User: How can a nanobody grip a surface where greasy side chains lie among charged and polar ones? The target is a MoaD/ThiS family protein from Sedimentibacter.

Target sequence: MITIKLNLTLIYIVGKKVIELDVKCPVSLHELISKVGLTQSEIGMIIKNGRWAPMDCIVEENDVIQLFPHLEGG

Starting nanobody: DVQLVESGGGLVQAGGSLGLSCAASGTIYGIIEMGWYRQAPGKQREMVATSDMLGLDYYADSAKGRFTISRDNAKNTVYLQMNSLKPEDTAVYYCNYEVMLPGMRLEDYWGQGTQVTVSS

Folding the sequences together gives this model.
Amino acid sequence: MITIKLNLTLIYIVGKKVIELDVKCPVSLHELISKVGLTQSEIGMIIKNGRWAPMDCIVEENDVIQLFPHLEGG
Amino acid sequence: DVQLVESGGGLVQAGGSLGLSCAASGTIYGIIEMGWYRQAPGKQREMVATSDMLGLDYYADSAKGRFTISRDNAKNTVYLQMNSLKPEDTAVYYCNYEVMLPGMRLEDYWGQGTQVTVSS
Repeated sequence: MITIKLNLTLIYIVGKKVIELDVKCPVSLHELISKVGLTQSEIGMIIKNGRWAPMDCIVEENDVIQLFPHLEGG
Repeated sequence: DVQLVESGGGLVQAGGSLGLSCAASGTIYGIIEMGWYRQAPGKQREMVATSDMLGLDYYADSAKGRFTISRDNAKNTVYLQMNSLKPEDTAVYYCNYEVMLPGMRLEDYWGQGTQVTVSS
């Protein structure tokens, strides 16, 4: 089970704050982003298990991924 | 070394109302989100309501239409007004501040909890 938390304006795009995905791990973050209805351009920052992570990070079972929009131009 | 202190819990009859508050003991910079969570005996802690730095409020389905989150940024205080309370709302309620620290580290600060008991 992977948990994805949508922050700030991403909630409006996705329509949910928290999404739990039951997918085979390991899995790329790129794959997960598409499953929740986002594009890479909408994401400004990724926090994996409380720490910054790059867009190309690999996600493991029970990981918690928090996604933030770009915080500029608001 | 900021501490969060909840208050306002107690015993109330079904259909009643209760207001919770949570205050920080010091200055906190970098707050992304404030929120209320609850944990009933034998259950996992669950989100009840959150309010983020853009003023977007989010409610769990169980709280929608009955609970209202609000905050006073000048006092670093978050509130939860609970109306139309039901016995299934009985739980320990925790406040949470999510803070972005230098180095892009996201930290959770938790209160010790306040008991809410709703009698039938």

Expert: It has to cover the greasy parts without stranding polar groups that lose their water. The structures and effects on binding here are informed guesses from computation, not measurements. Numbering runs sequentially along each chain, with no antibody scheme, and each mutant is built on and compared with the best design so far.

User: True or false: Asp52→Leu, in the binder's CDR2, would favor binding.

Expert: False; it is predicted to disfavor binding. Neither the starting design nor this mutant settles into a reliable pose, so there are no contacts to explain why.

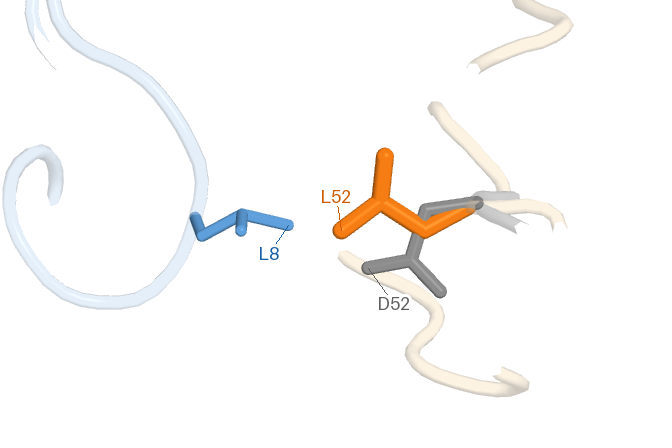
Asp52→Leu near target Leu8, with the old binder laid onto the new pose, the old side chain gray, the new one orange and the target's residues blue. The close-ups each come from a single predicted structure, whose polar contacts are dashed; the text goes by what most predictions agree on, which may be fewer bonds.

User: Is binding gained or reduced with Tyr58→Trp in CDR2?

Expert: Gained, and greatly, in the prediction. A defined pose emerges, with Trp58 lying against target Lys17. The broad indole ring plausibly gives the lysine's hydrocarbon stem more to rest on. This becomes the best design so far.

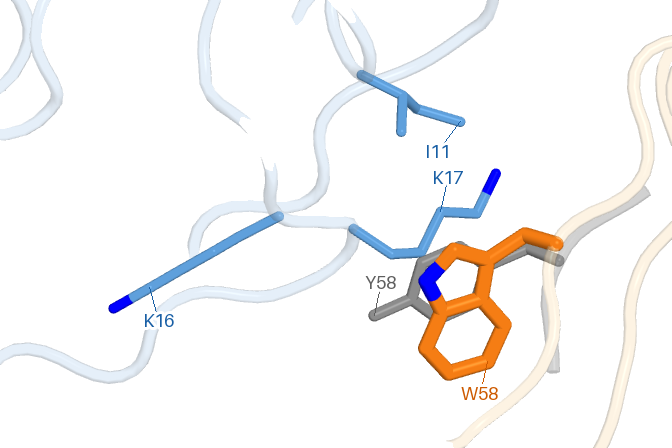
Tyr58→Trp with target Ile11, Lys16 and Lys17.

User: Would Leu54→Trp, also in CDR2, make a stronger or a weaker candidate?

Expert: Weaker, the predictions suggest. Trp54 keeps leucine's contact with target Leu8 and reaches target Leu71, but the binder's Met53 loses Leu8. The bulky ring may displace its neighbor.

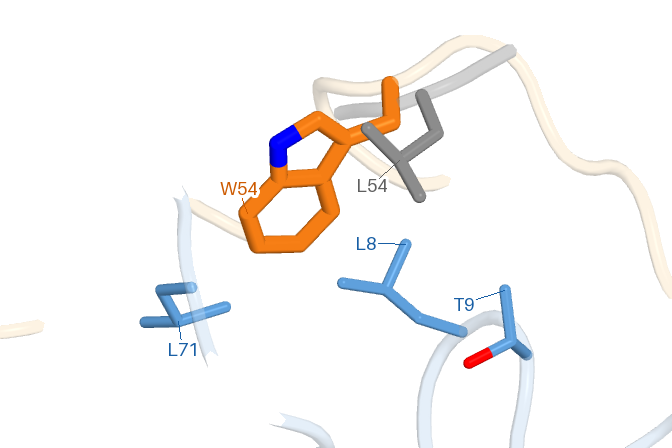
Leu54→Trp with target Leu8, Thr9 and Leu71.

User: Summarise the consequence of Leu106→Ile in CDR3.

Expert: Reduced predicted binding. Both residues touch target Ile47 and make a backbone hydrogen bond with target Gly50, but isoleucine trades the target's Gln66 for Phe68. Branching closer to the backbone may suit this spot less well.

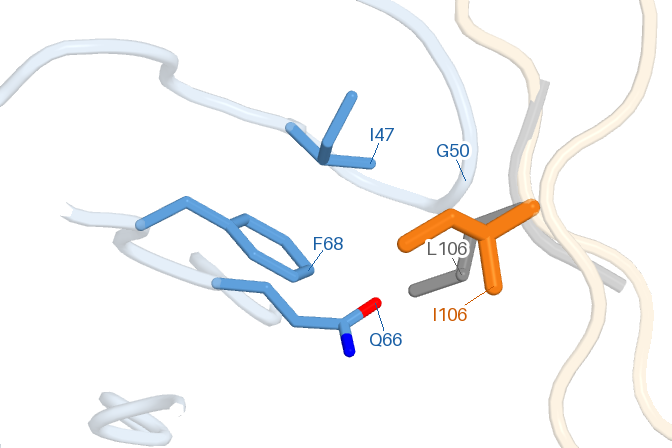
Leu106→Ile with target Ile47, Gly50, Gln66 and Phe68.

User: Is Glu98→Asp, in CDR3, a help, a hindrance or neither?

Expert: A predicted hindrance. The salt bridge to target Lys5 survives, but the hydrogen bond to target Gln66 goes, as does binder Leu106's contact with that glutamine. Binder Arg105 no longer sits near the like-charged target Arg51, yet that does not compensate. Aspartate is probably too short to serve both partners.

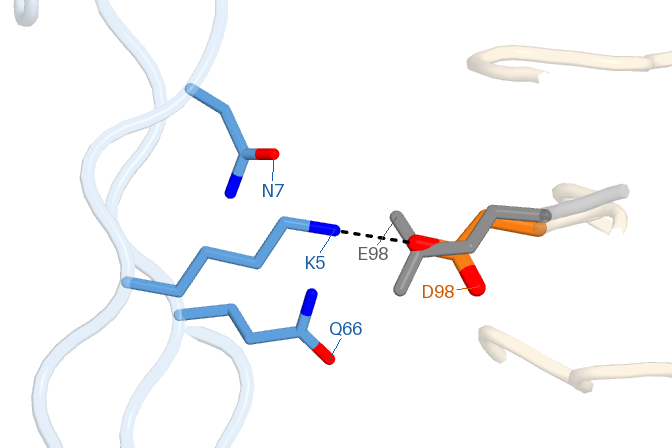
Glu98→Asp with target Lys5, Asn7 and Gln66.

User: With Leu56→Phe in CDR2, would you call the binder stronger or weaker?

Expert: Weaker, as modelled. Leucine nestles against the target's Leu8, Thr9 and Tyr12, whereas phenylalanine keeps only Tyr12. A flat ring seems to fit this patch less well than a branched aliphatic group.

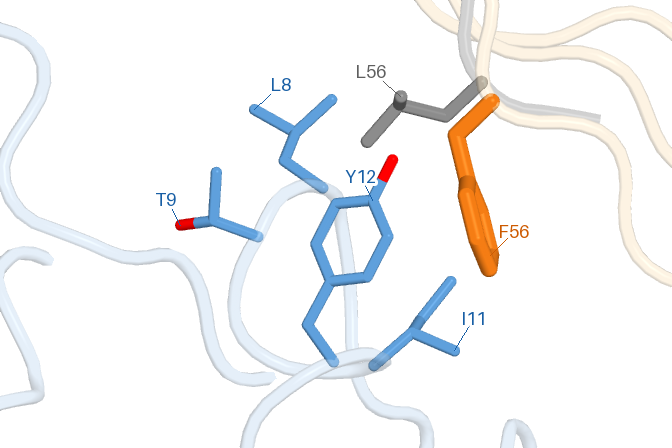
Leu56→Phe with target Leu8, Thr9, Ile11 and Tyr12.

User: True or false: Trp58→Asp/Leu106→Ile would favor binding.

Expert: False; predicted binding falls sharply, and no dependable pose remains. Ile106 alone was unfavorable but kept a pose, so replacing Trp58 probably adds to the damage. A negative charge appears to be no substitute for a ring against target Lys17.

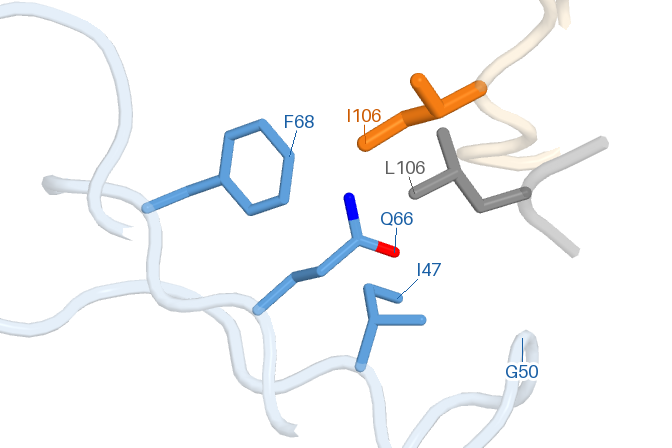
The Leu106→Ile change with target Ile47, Gly50, Gln66 and Phe68.

User: Is binding gained or reduced with Leu54→Phe/Leu56→Gly?

Expert: Greatly reduced in the model, which cannot place the binder with confidence. Both leucines touched target Leu8. Glycine removes a side chain and loosens the loop, while phenylalanine adds bulk, and either could be responsible.

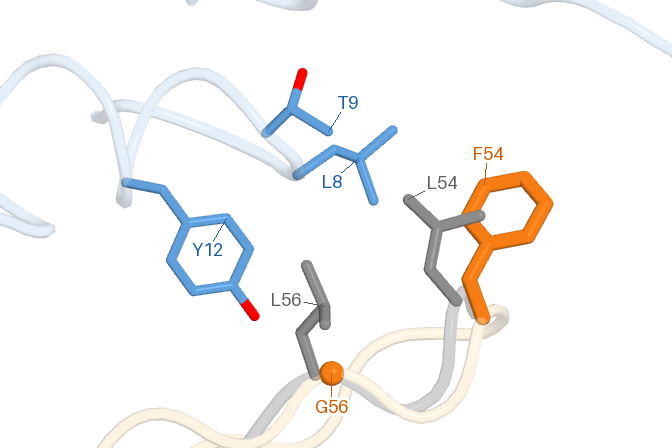
Leu54→Phe/Leu56→Gly with target Leu8, Thr9 and Tyr12.

User: Would Asp52→Arg make a stronger or a weaker candidate?

Expert: A much weaker one, it is predicted, with no settled pose. The binder's Asp52 rests against target Leu8. Since leucine also did worse here in the starting design, the position may need something short and polar. Arginine also brings positive charge toward a face bearing lysines.

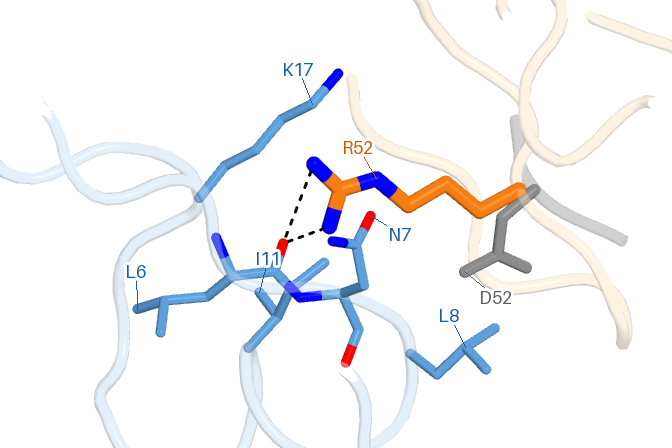
Asp52→Arg with target Leu6, Asn7, Leu8, Ile11 and Lys17.

User: Summarise the consequence of Leu56→Ala/Leu106→Met.

Expert: Much reduced predicted binding, and an uncertain pose. Alanine offers little to the patch around target Tyr12, and methionine puts a flexible chain where leucine met target Ile47 and Gln66. Their separate effects are unknown.

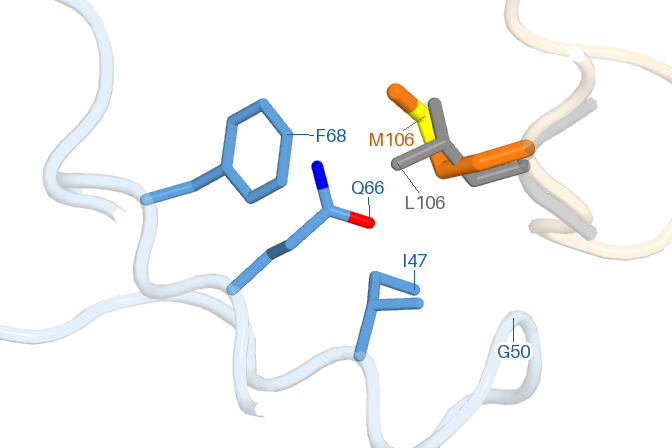
The Leu106→Met change with target Ile47, Gly50, Gln66 and Phe68.

User: What is your verdict on Leu101→Lys/Met104→Pro in CDR3?

Expert: A predicted help, and the pair is carried forward. Position 101 has no lasting target contact before or after. Pro104 keeps methionine's contacts with target Met45 and Trp52 and adds a backbone hydrogen bond to that tryptophan, while binder Arg105 is no longer close to target Arg51. Proline may hold the loop in a suitable shape, though neither change is tested alone.

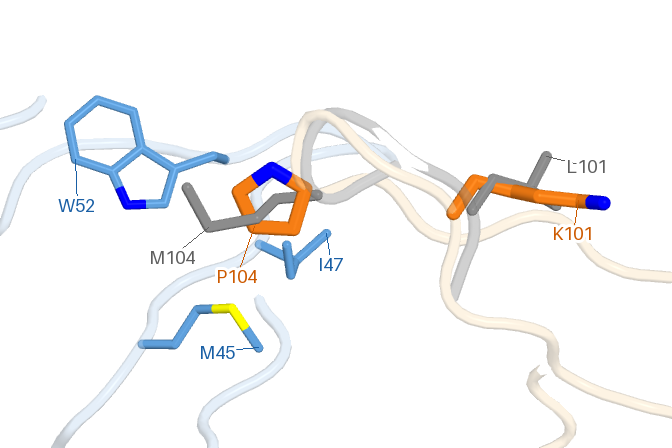
Leu101→Lys/Met104→Pro with target Met45, Ile47 and Trp52.

User: If Ile32→Leu/Leu56→Asp were made, would the binder be stronger or weaker?

Expert: Far weaker by prediction, with no trustworthy pose. Ile32, in CDR1, lay against target Phe68, and Leu56 against target Leu8 and Tyr12. Burying a charge on that greasy patch is a likely cost, but the change at 32 could matter too.

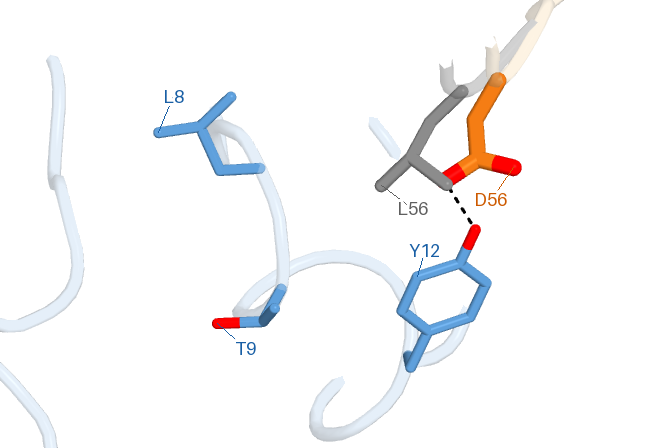
The Leu56→Asp change with target Leu8, Thr9 and Tyr12.

User: True or false: Thr50→Glu in CDR2 would favor binding.

Expert: False; it is expected to disfavor binding strongly, and the pose becomes unreliable. Threonine only grazes target Lys17. Glutamate could in principle pair with it, but may lack room, or be repelled by the binder's Glu33, which pairs with that lysine in well-placed models.

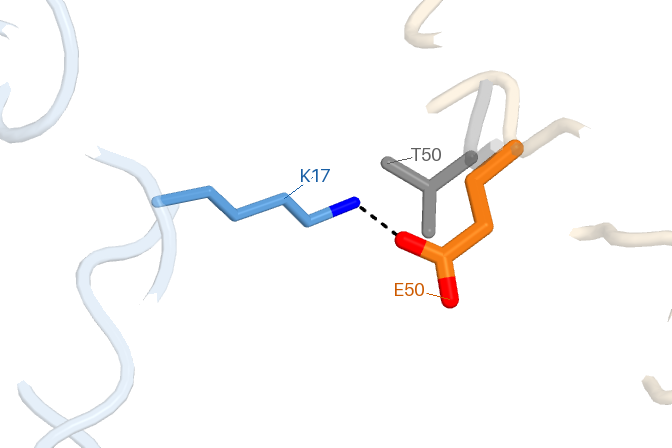
Thr50→Glu with target Lys17.

User: Is binding gained or reduced with Leu54→Pro/Glu98→Leu?

Expert: Predicted binding is heavily reduced, with no convincing pose. Leucine cannot make Glu98's salt bridge to target Lys5 or its hydrogen bond to target Gln66, and proline may distort CDR2 beside target Leu8. The blame cannot be divided.

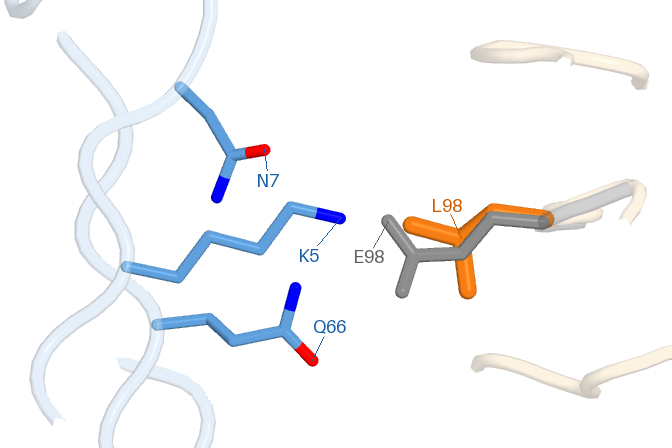
The Glu98→Leu change with target Lys5, Asn7 and Gln66, the mutant laid onto the earlier design's pose.

User: Would Leu54→Ile make a stronger or a weaker candidate?

Expert: Neither; the predictions are about equal, and leucine stays. Both side chains touch target Leu8, suggesting that at this size the branching matters little.

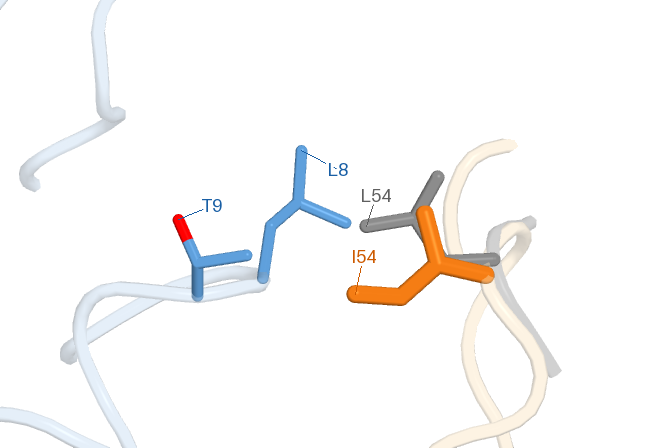
Leu54→Ile with target Leu8 and Thr9.

User: Summarise the consequence of Leu56→Ile.

Expert: Enhanced predicted binding, making this the best design so far. Isoleucine holds the target's Leu8 and Tyr12 and recovers Thr9, which leucine had stopped touching in the preceding best design. Binder Met53 also gains target Leu71. The different branching may seat CDR2 more snugly.

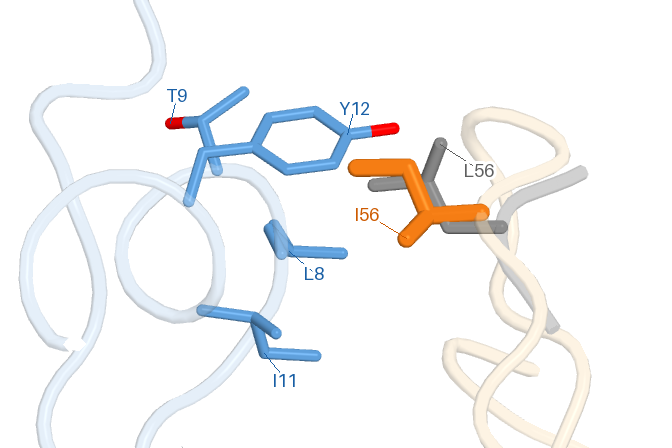
Leu56→Ile with target Leu8, Thr9, Ile11 and Tyr12.

User: Is Pro104→Val/Leu106→Phe a help, a hindrance or neither?

Expert: A large predicted hindrance. Both positions keep their packing partners but lose their backbone hydrogen bonds, to target Trp52 and Gly50 respectively. The binder's framework Met47 gains target Lys5 and Val18, but its Met53 loses Leu71, Glu98 loses Gln66 and Met100 loses Phe68. The binder appears to shift, and either change could cause that.

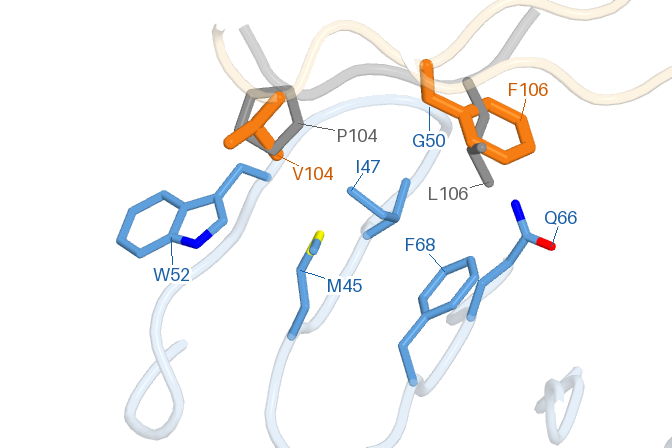
Pro104→Val/Leu106→Phe with target Met45, Ile47, Gly50, Trp52, Gln66 and Phe68.

User: With Ile56→Leu/Leu106→Phe, would you call the binder stronger or weaker?

Expert: Much weaker, as computed. Position 56 exchanges the target's Leu8, Thr9 and Tyr12 for Ile11. Phe106 keeps target Ile47 and Phe68 but loses Gln66 and the Gly50 hydrogen bond, and binder Pro104 loses its bond to target Trp52. Binder Met47 again gains target Lys5 and Val18, and Met100 replaces Met53 against target Leu71.

Both Phe106 mutants lose the same backbone bonds, suggesting that the ring pushes CDR3 out of place, though it is never tested alone and leucine at 56 is itself less favorable.

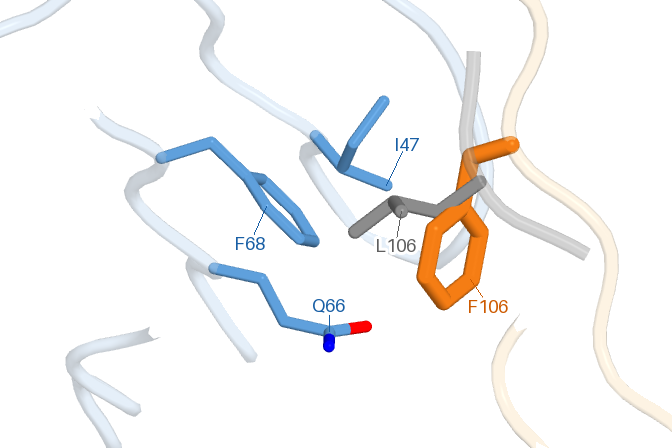
The Leu106→Phe change with target Ile47, Gln66 and Phe68, the old binder laid onto the new pose.

User: Which design is best overall?

Expert: The one carrying Leu56→Ile/Tyr58→Trp/Leu101→Lys/Met104→Pro. It is predicted to bind far better than the start, although confidence in its interface is only moderate.

Final sequence: DVQLVESGGGLVQAGGSLGLSCAASGTIYGIIEMGWYRQAPGKQREMVATSDMLGIDWYADSAKGRFTISRDNAKNTVYLQMNSLKPEDTAVYYCNYEVMKPGPRLEDYWGQGTQVTVSS

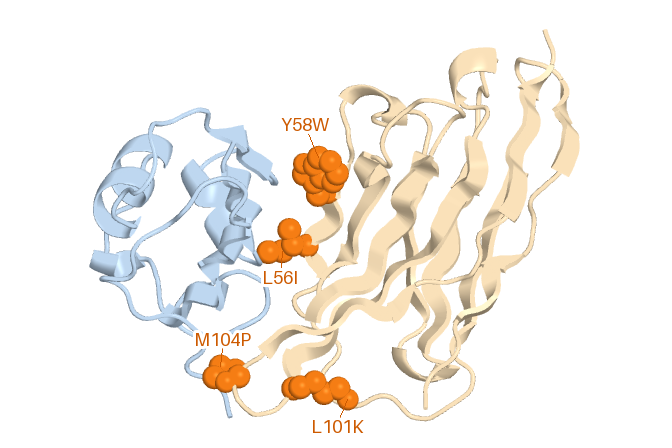
The whole final complex, with the target pale blue, the binder pale orange and the side chains that differ from the start as orange spheres.

User: What does this target want from a binder?

Expert: In CDR2, the predictions favor tryptophan at 58 against target Lys17, and medium-sized aliphatic groups around target Leu8: isoleucine at 56, also meeting Thr9 and Tyr12, and leucine or isoleucine at 54. Binder Met53 spans target Leu8 and Leu71, and Asp52 and Thr50 are best kept.

In CDR3, they favor glutamate at 98, long enough to reach both target Lys5 and Gln66, and leucine at 106 against the target's Ile47, Gln66 and Phe68. Proline at 104, introduced together with Lys101, rests on target Met45 and Trp52. The better designs keep backbone hydrogen bonds to target Gly50 and Trp52.

The final model also has binder Glu33 pairing with target Lys5 and Lys17, and binder Ile32 and Met100 covering target Phe68, though none is tested alone.

The predictions argue against aromatic bulk at 54 and 56, and probably at 106. They also disfavor shortening Glu98, placing glutamate at 50 or arginine at 52 and, on the evidence of paired changes, putting tiny or charged residues at 56.